Mutating a helical minibinder against a cupin barrel protein

The starting design was a helical minibinder of 94 residues, set against the loops and strands of a Cupin 2 conserved barrel domain protein from Halanaerobiales. Every verdict on binding here came from a prediction about the interface, and the structures too were computed rather than measured.

Target sequence: MSTNKIEEIKKENVSDGEKIKGTVKQVLTTEDEGISNIRMRYFTVEPGGHTPWHKHDWEHENYFVRGKGILVTKEEEIEVQPGMSGYVEANKMHQFKNPYDESFEFICLIPVAEE

Starting design: SAELDAAMDNPEFREMREVFEREAAKLSPANRARLEAKLQAAEEEALAEGPFTPETYEDPLFMAYWNVAEQAEGDPEVSNESFQEFLREVYALR

A model of the two together, with the target as the first chain:
């Protein structure tokens, strides 16, 4: 069992300036807890930033913590805000973007990849 | 596939693929296998949407590496630092 303060967790700037802009990731799951079926990540997307337009073989679930953002899929764009949850199924193209002027922050839960 | 094999006759695609292969060879057998499988899947999907152009072949390379980096969080071999280094090399070929 562990608890952690988010300000003490390593920030990884995942931005390449093109496919990923203004995006920082923090992996909230600690290696000290051993194997888990679920990985919790915290994303911070600065104004004008975005995650990649991509898909993956696993689903993710989101909880939106701070600021407004947009969840983009092929079919729609949905404005999201604190207090909302989200679900993106496996193999669905998606992107989170922040066209607003404040930090957009959310939790992302993914299953742990099998070896 | 015949379409993918034909695409690899283009020197620009081949150079980008060689960067990918060089970086993949630095990884453990397990991580290399993941990366190669993700690339194959991404290439097949991209070809189904249309033929590659020299400017667009980087997308399957990006998606493959990013997927592995997300999947293997905590593994130092596929760190964000390794991913950023890989991207710099691919972007230098433009």
């Amino acid at each position: 069992m562990s608890t952690n303060k988010i300000e003490e967790i390593k920030k990884e700037n995942v931005s390449d300036g093109e496919k990923i802009k203004g995006t920082v990731k923090q992996v909230l799951t600690t290696e000290d807890e051993g194997i888990s079926n679920i990985r919790m990540r915290y994303f911070t997307v600065e104004p004008g930033g975005h995650t990649p337009w991509h898909k993956h073989d696993w689903e993710h679930e989101n909880y939106f913590v701070r600021g407004k953002g947009i969840l983009v899929t092929k079919e729609e764009e949905i404005e999201v805000q604190p207090g909302m949850s989200g679900y993106v199924e496996a193999n669905k193209m998606h992107q989170f973007k922040n066209p607003y002027d404040e930090s957009f922050e959310f939790i992302c839960l993914i299953p742990v990849a099998e070896e | 596939s015949a379409e993918l094999d034909a695409a690899m006759d283009n020197p620009e695609f081949r150079e980008m693929r060689e960067v990918f292969e060089r970086e993949a060879a630095k990884l453990s057998p397990a991580n290399r296998a993941r990366l190669e499988a993700k690339l194959q899947a991404a290439e097949e999907e991209a070809l189904a949407e249309g033929p590659f152009t020299p400017e667009t072949y980087e997308d399957p390379l990006f998606m493959a590496y990013w997927n592995v980096a997300e999947q293997a969080e905590g593994d130092p071999e596929v760190s964000n630092e390794s991913f950023q280094e890989f991207l710099r090399e691919v972007y230098a070929l433009r």

The binder's helix 4 lay at the centre, with Phe62 and Trp66 against a patch formed by the target's Val14, Ile20, Pro52 and His54. Just beyond it, binder Glu73 met basic residues on the target's strands. Helix 3 reached target Lys55 and Asp57, while helix 5 followed the target loop from Asn13 to Glu18. Each variant was made from, and compared with, the best design so far, called the template.

The first variant carried E45D, Y91K and L93A. Binder Glu45 had paired with target Lys55, Tyr91 had hydrogen-bonded to target Asp16, and Leu93 had no lasting contact. Predicted binding was essentially unchanged, so the template stayed. The shorter Asp45 kept the salt bridge. Lys91 paired with target Glu18 while binder Arg94 lost that partner, so gains and losses may have cancelled.

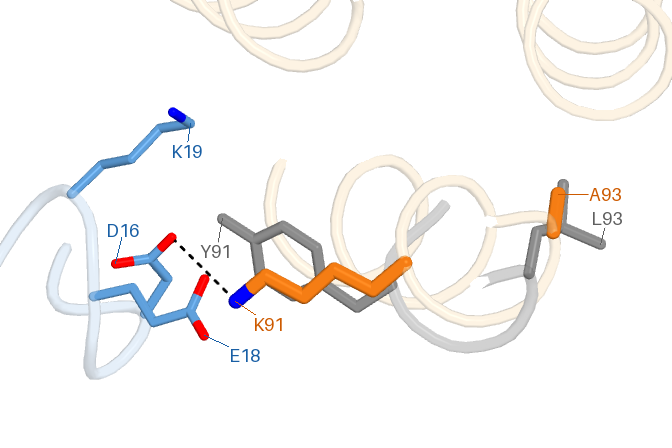
Y91K and L93A are shown with target Asp16, Glu18 and Lys19, with old side chains gray, new ones orange and target residues blue. Dashes in these pictures mark polar contacts in a single prediction; some don't hold up in repeat predictions, and the text doesn't count them.

Next came R34Y, E73A and R94Q. Binder Arg34 and Arg94 had paired with target Glu115 and Glu18 respectively, and Glu73 with target Lys25, Arg39 and Arg41. The predicted effect was strongly negative, and the binder could not be placed reliably. Removing a carboxylate from a cluster of positive charges was a plausible cause, though either arginine could also have mattered.

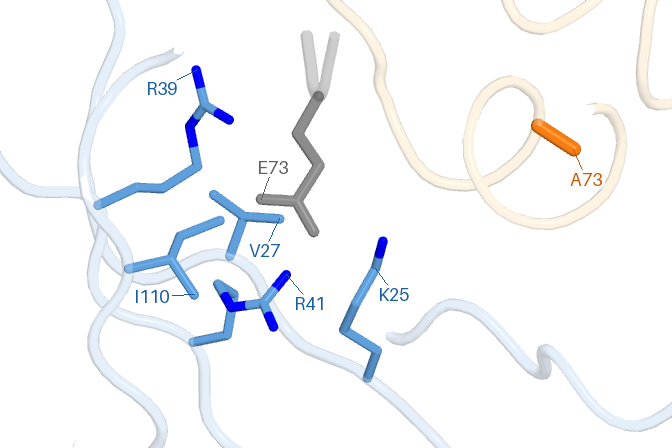
E73A is overlaid on the template's pose among target Lys25, Val27, Arg39 and Arg41.

K38R, Q84M and Y91W altered the binder's salt bridge to target Asp57 and its hydrogen bonds to the target's Val14 backbone and Asp16, in that order. This variant was a poorer predicted binder. Arg38 kept the bridge, Met84 lay along target residues 14 to 16, and Trp91 rested on target Asp16 and Glu18. Packing may have been an inadequate substitute for hydrogen bonds to this polar loop.

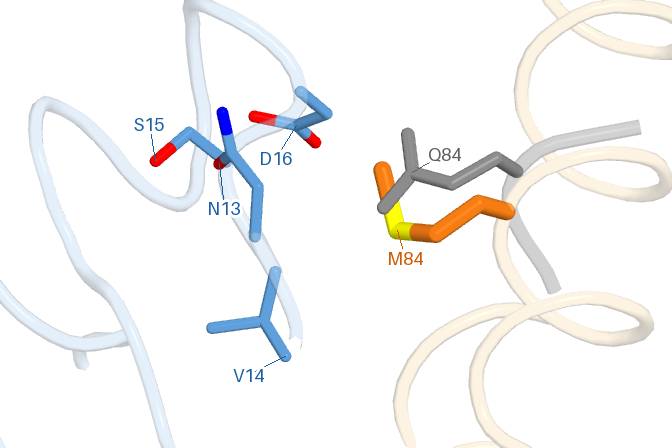
Q84M appears beside target Asn13, Val14, Ser15 and Asp16.

Another variant combined E70F, E81Q and R94I, at binder positions that had formed salt bridges with target Arg41, Lys10 and Glu18 respectively. Predicted binding was greatly reduced, with no dependable pose to inspect. A phenyl ring cannot offset the charge of target Arg41, which may have contributed.

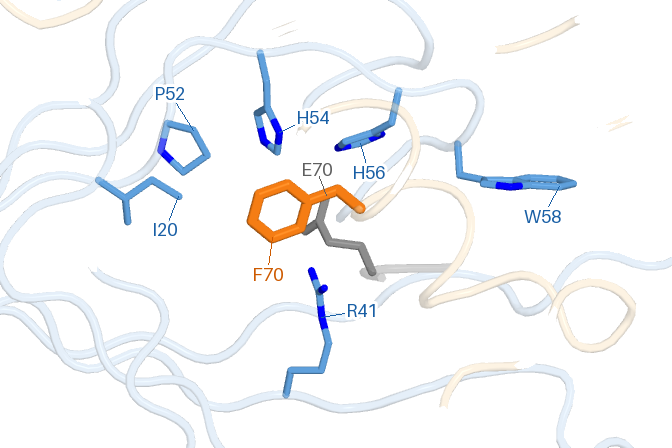
E70F is shown with target Arg41, His54, His56 and Trp58.

N80P, Y91S and R94H changed helix 5 and the binder's tail. Asn80 had hydrogen-bonded to the backbone of target Asn13, while Tyr91 and Arg94 had held target Asp16 and Glu18. Together the mutations were predicted to impair binding severely. Pro80 only grazed target Glu12, and Ser91 and His94 made no stable contact. Both ends of the helix seemed to lose their hold, and proline has no donor to replace asparagine's amide.

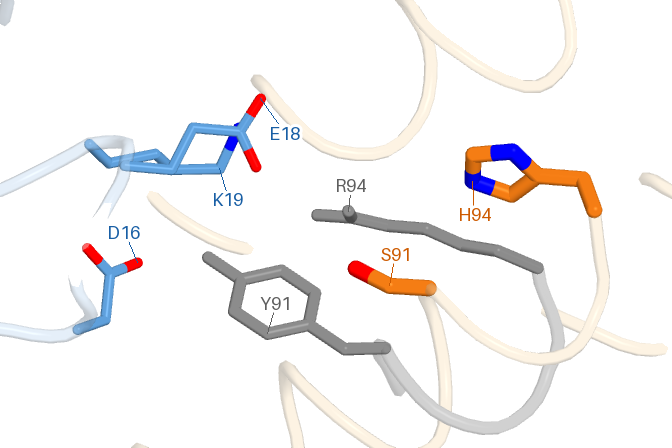
Y91S and R94H are drawn with target Asp16, Glu18 and Lys19.

In the variant with K38F, Q71L and L87M, the replaced residues had contacted the target at Asp57, at Arg39, Trp58 and Ala113, and at Asp16, respectively. It was a much poorer predicted binder. Leu71 retained only the packing against target Trp58, while Phe38 and Met87 scarcely reached the target. Hydrophobic side chains apparently gave up polar contacts without gaining useful packing.

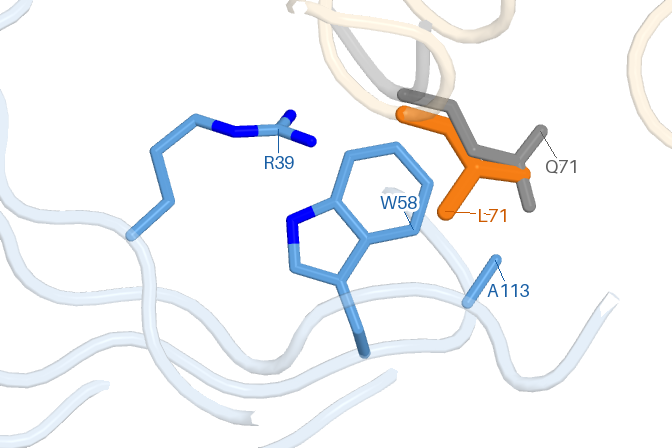
Q71L is shown near target Arg39, Trp58 and Ala113.

E45V, N67K and F83Y followed. Binder Glu45 had paired with target Lys55, and Phe83 had brushed target Ile20. Binder Asn67 had hydrogen-bonded to the backbone of target Lys55, nestling against target His56 and Trp58. Predicted binding fell steeply, and no trustworthy pose emerged. Losing an acid and adding a long, positive side chain near target Lys55 may both have been unfavorable.

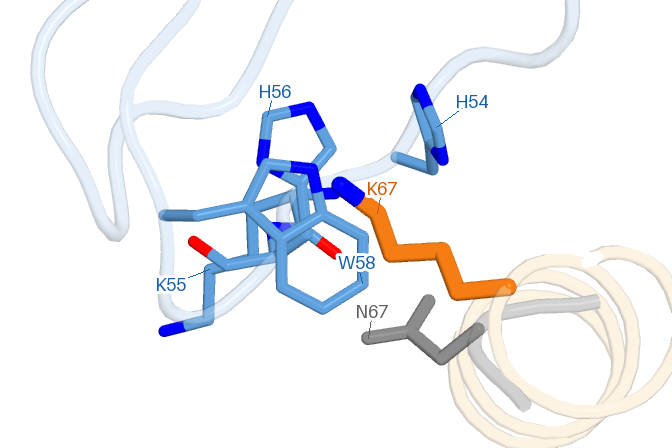
N67K is laid onto the template's pose beside target His54, Lys55, His56 and Trp58.

Of the mutations E23Q, A42L and N80D, only the last replaced a steady contact, that of binder Asn80 with target Asn13 and Val14. The set was predicted to diminish binding greatly, and the binder's placement became uncertain. Aspartate resembles asparagine in shape but cannot donate a hydrogen bond to a backbone carbonyl, a possible explanation that this variant did not isolate.

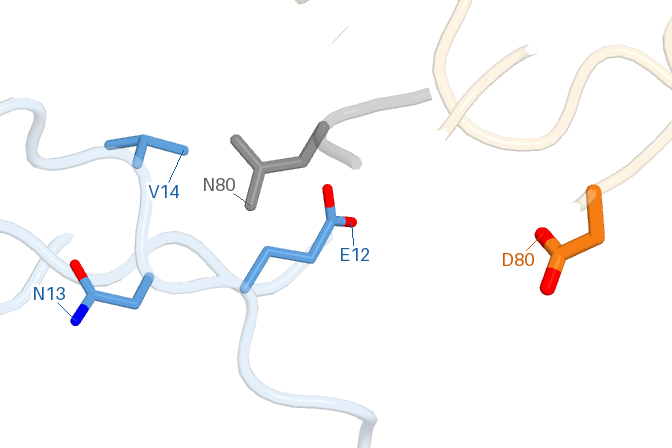
N80D is superimposed on the template's pose near target Glu12, Asn13 and Val14.

M63D, Q71E and Y91Q replaced binder residues that had rested on target His54, Trp58 and Asp16 respectively. The predicted effect was negative and large. Without a reliable pose the reason remained a guess, but placing charges at the packed positions 63 and 71 could have carried a heavy cost in stripping away their water.

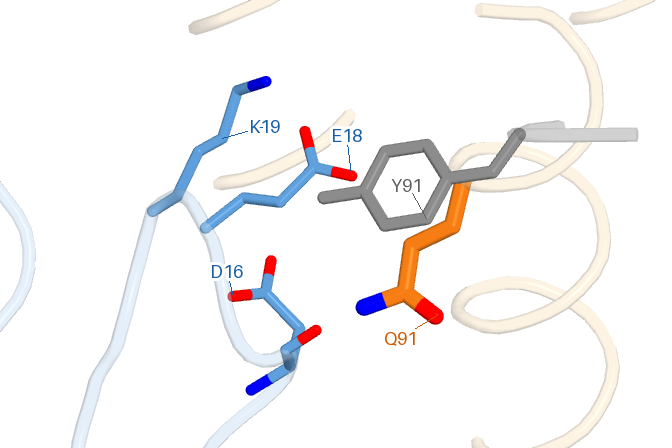
Y91Q is overlaid on the template's pose with target Asp16, Glu18 and Lys19.

The next variant carried N67L, E70I and R94Y. Binder Asn67 and Glu70 had both touched target Trp58 while bonding to the target's Lys55 backbone and Arg41 respectively, and Arg94 had paired with target Glu18. Predicted binding was sharply reduced, and no arrangement of the complex was convincing. Despite its aromatic residues, this part of the target probably needed polar partners.

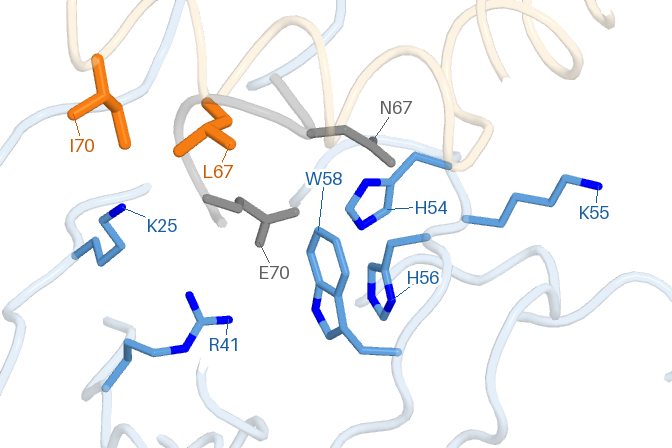
E70I and N67L are laid onto the template's pose near target Arg41, Lys55, His56 and Trp58.

E45D and L93A were then tried with A69M. Among these binder positions, only Glu45 had a steady partner, target Lys55. Predicted binding was improved, and the variant became the template. Asp45 kept the bridge, Met69 and Ala93 had no persistent contact, and binder Phe83 now settled against target Ile20. Comparison with the first variant suggested a benefit from adding Met69, retaining Tyr91, or both. Any effect of Met69 was probably indirect.

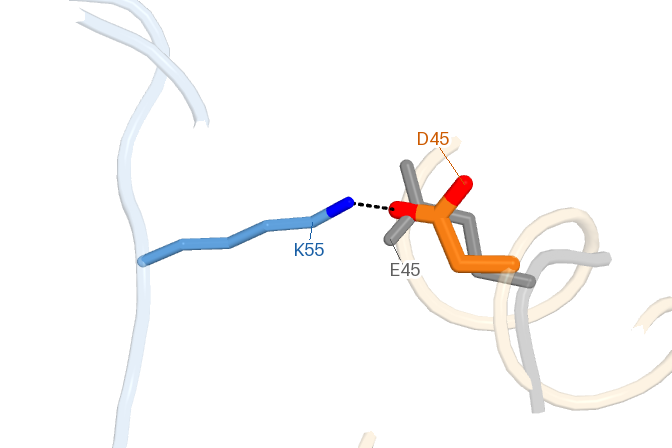
E45D is shown with target Lys55.

E15A, A30R and A41K all changed binder residues that had lacked steady target contacts. The result was a better predicted binder, and these mutations were carried forward. Lys41 leaned on target Asp57, although close to the positive target Lys55, against which binder Asp45 now packed. Arg30 lightly touched target Glu114 and Glu115. Extra positive charge near these target acids may have outweighed the repulsion.

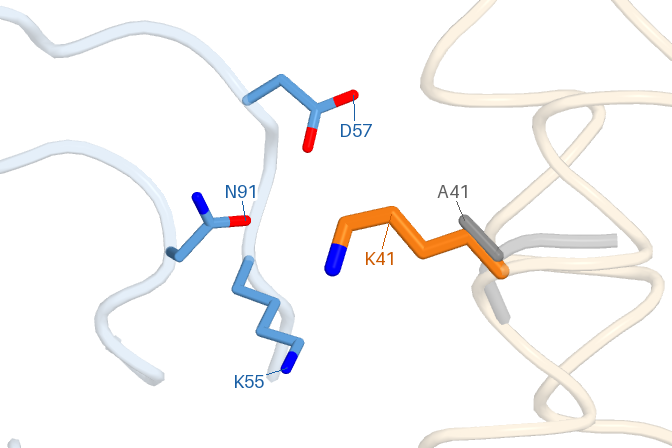
A41K appears with target Lys55, Asp57 and Asn91.

On this template came K38R, A42F and A72S. Binder Lys38 had paired with target Asp57, and neither alanine had a stable contact. Predicted binding was greatly reduced. Arg38, Phe42 and Ser72 only skimmed target Asp57, Lys55 and Arg39 respectively. Binder Trp66 also lost its hydrogen bond to target His54, and Glu58 its bridge to target Lys19, suggesting that the whole interface had shifted.

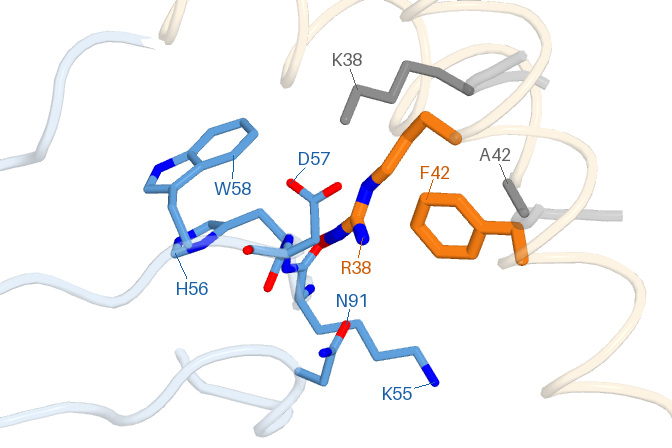
K38R and A42F are drawn with target Lys55, His56, Asp57 and Trp58.

K38R and A42F were also combined with P60A, which replaced a helix 4 proline that had no steady target contact. This combination was predicted to boost binding and became the template. Arg38 packed and paired with target Asp57, Phe42 lay against target Lys55, and binder Met63 and Tyr91 reached target Met93 and Lys19, although Gln71 lost its backbone hydrogen bond to target Arg39. The contrast with the previous variant implied that A72S was harmful, P60A helpful, or both. The same pair of mutations could thus fare very differently depending on its company.

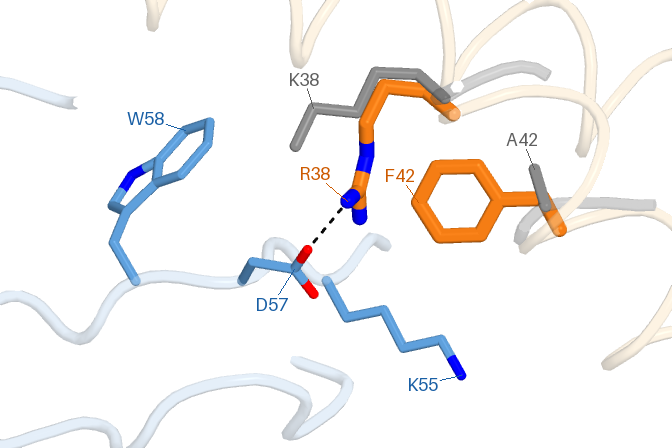
K38R and A42F are shown beside target Lys55, Asp57 and Trp58.

R38E, D59S and M69F altered the binder's salt bridges to target Asp57 and Lys19 and its faint contact with target Lys25. Predicted binding was about the same, and the template was retained. Glu38 faced the like charge of target Asp57 and Ser59 hardly reached target Lys19, but Phe69 packed against target Val14 and Lys25, and binder Gln71 gained hydrogen bonds. These gains may have offset the lost charge pairs.

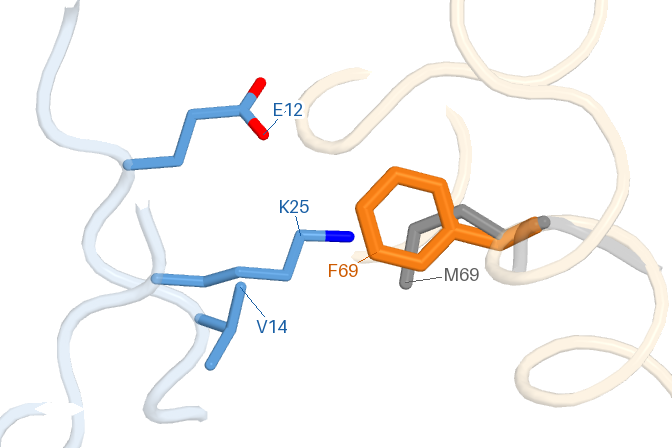
M69F is drawn with target Glu12, Val14 and Lys25.

Another variant brought together F62T, E70D and Y91F. Binder Phe62 had covered target Lys19, Ile20 and Pro52, Glu70 had paired with target Lys25 and Arg41, and Tyr91 had hydrogen-bonded to target Asp16. It was a far poorer predicted binder. Asp70 preserved the salt bridges, but Thr62 touched only target Lys19, and Phe91 merely grazed target Glu18. The loss of the ring at 62 and the hydroxyl at 91 therefore seemed the likelier causes.

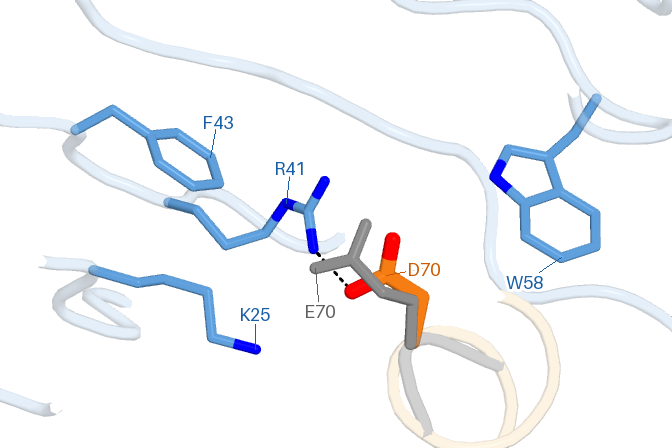
E70D appears with target Lys25, Arg41, Phe43 and Trp58.

The best design overall was the template that acquired K38R, A42F and P60A, on top of E45D, A69M, L93A, E15A, A30R and A41K. It was a far better predicted binder than the starting design, with a confidently modelled interface.

Final design: SAELDAAMDNPEFRAMREVFEREAAKLSPRNRARLEARLQKFEEDALAEGPFTPETYEDALFMAYWNVMEQAEGDPEVSNESFQEFLREVYAAR

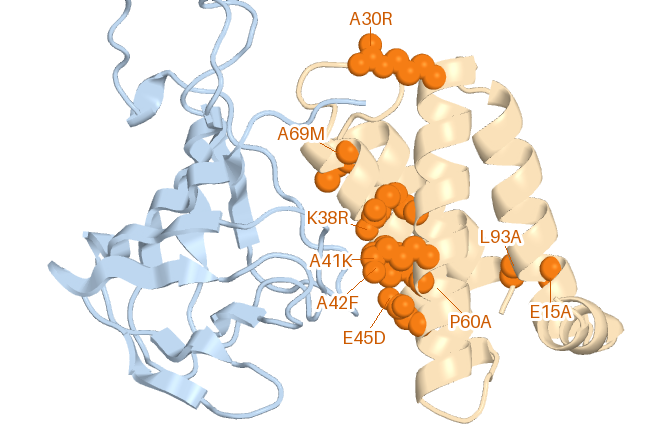
The final complex is shown with the target pale blue, the binder pale orange and side chains that differ from the start as orange spheres.

Against this target, the predictions favored a binder with an aromatic centre, Phe62 and Trp66, over target Ile20 and Pro52, supported by Met63 and Phe83. Around it they favored matched polar groups: acids at binder positions 70 and 73 for target Lys25, Arg39 and Arg41, amides at 67, 80 and 84 for the target's backbone, and Gln71 against target Trp58. Binder Tyr91 and Arg94 suited target Asp16 and Glu18, though lysine at 91 was tolerated. On helix 3, the favored arrangement put an acid at 45 and phenylalanine at 42 beside target Lys55, with basic residues at 38 and 41 near target Asp57, although the bridge from 38 was dispensable in one combination.

Because mutations always came in groups, these preferences were inferences. With that caution, the predictions argued against swapping the binder's polar contacts for hydrophobic side chains, introducing charge at 63, 67, 71 or 80, shrinking Phe62, or replacing Arg94.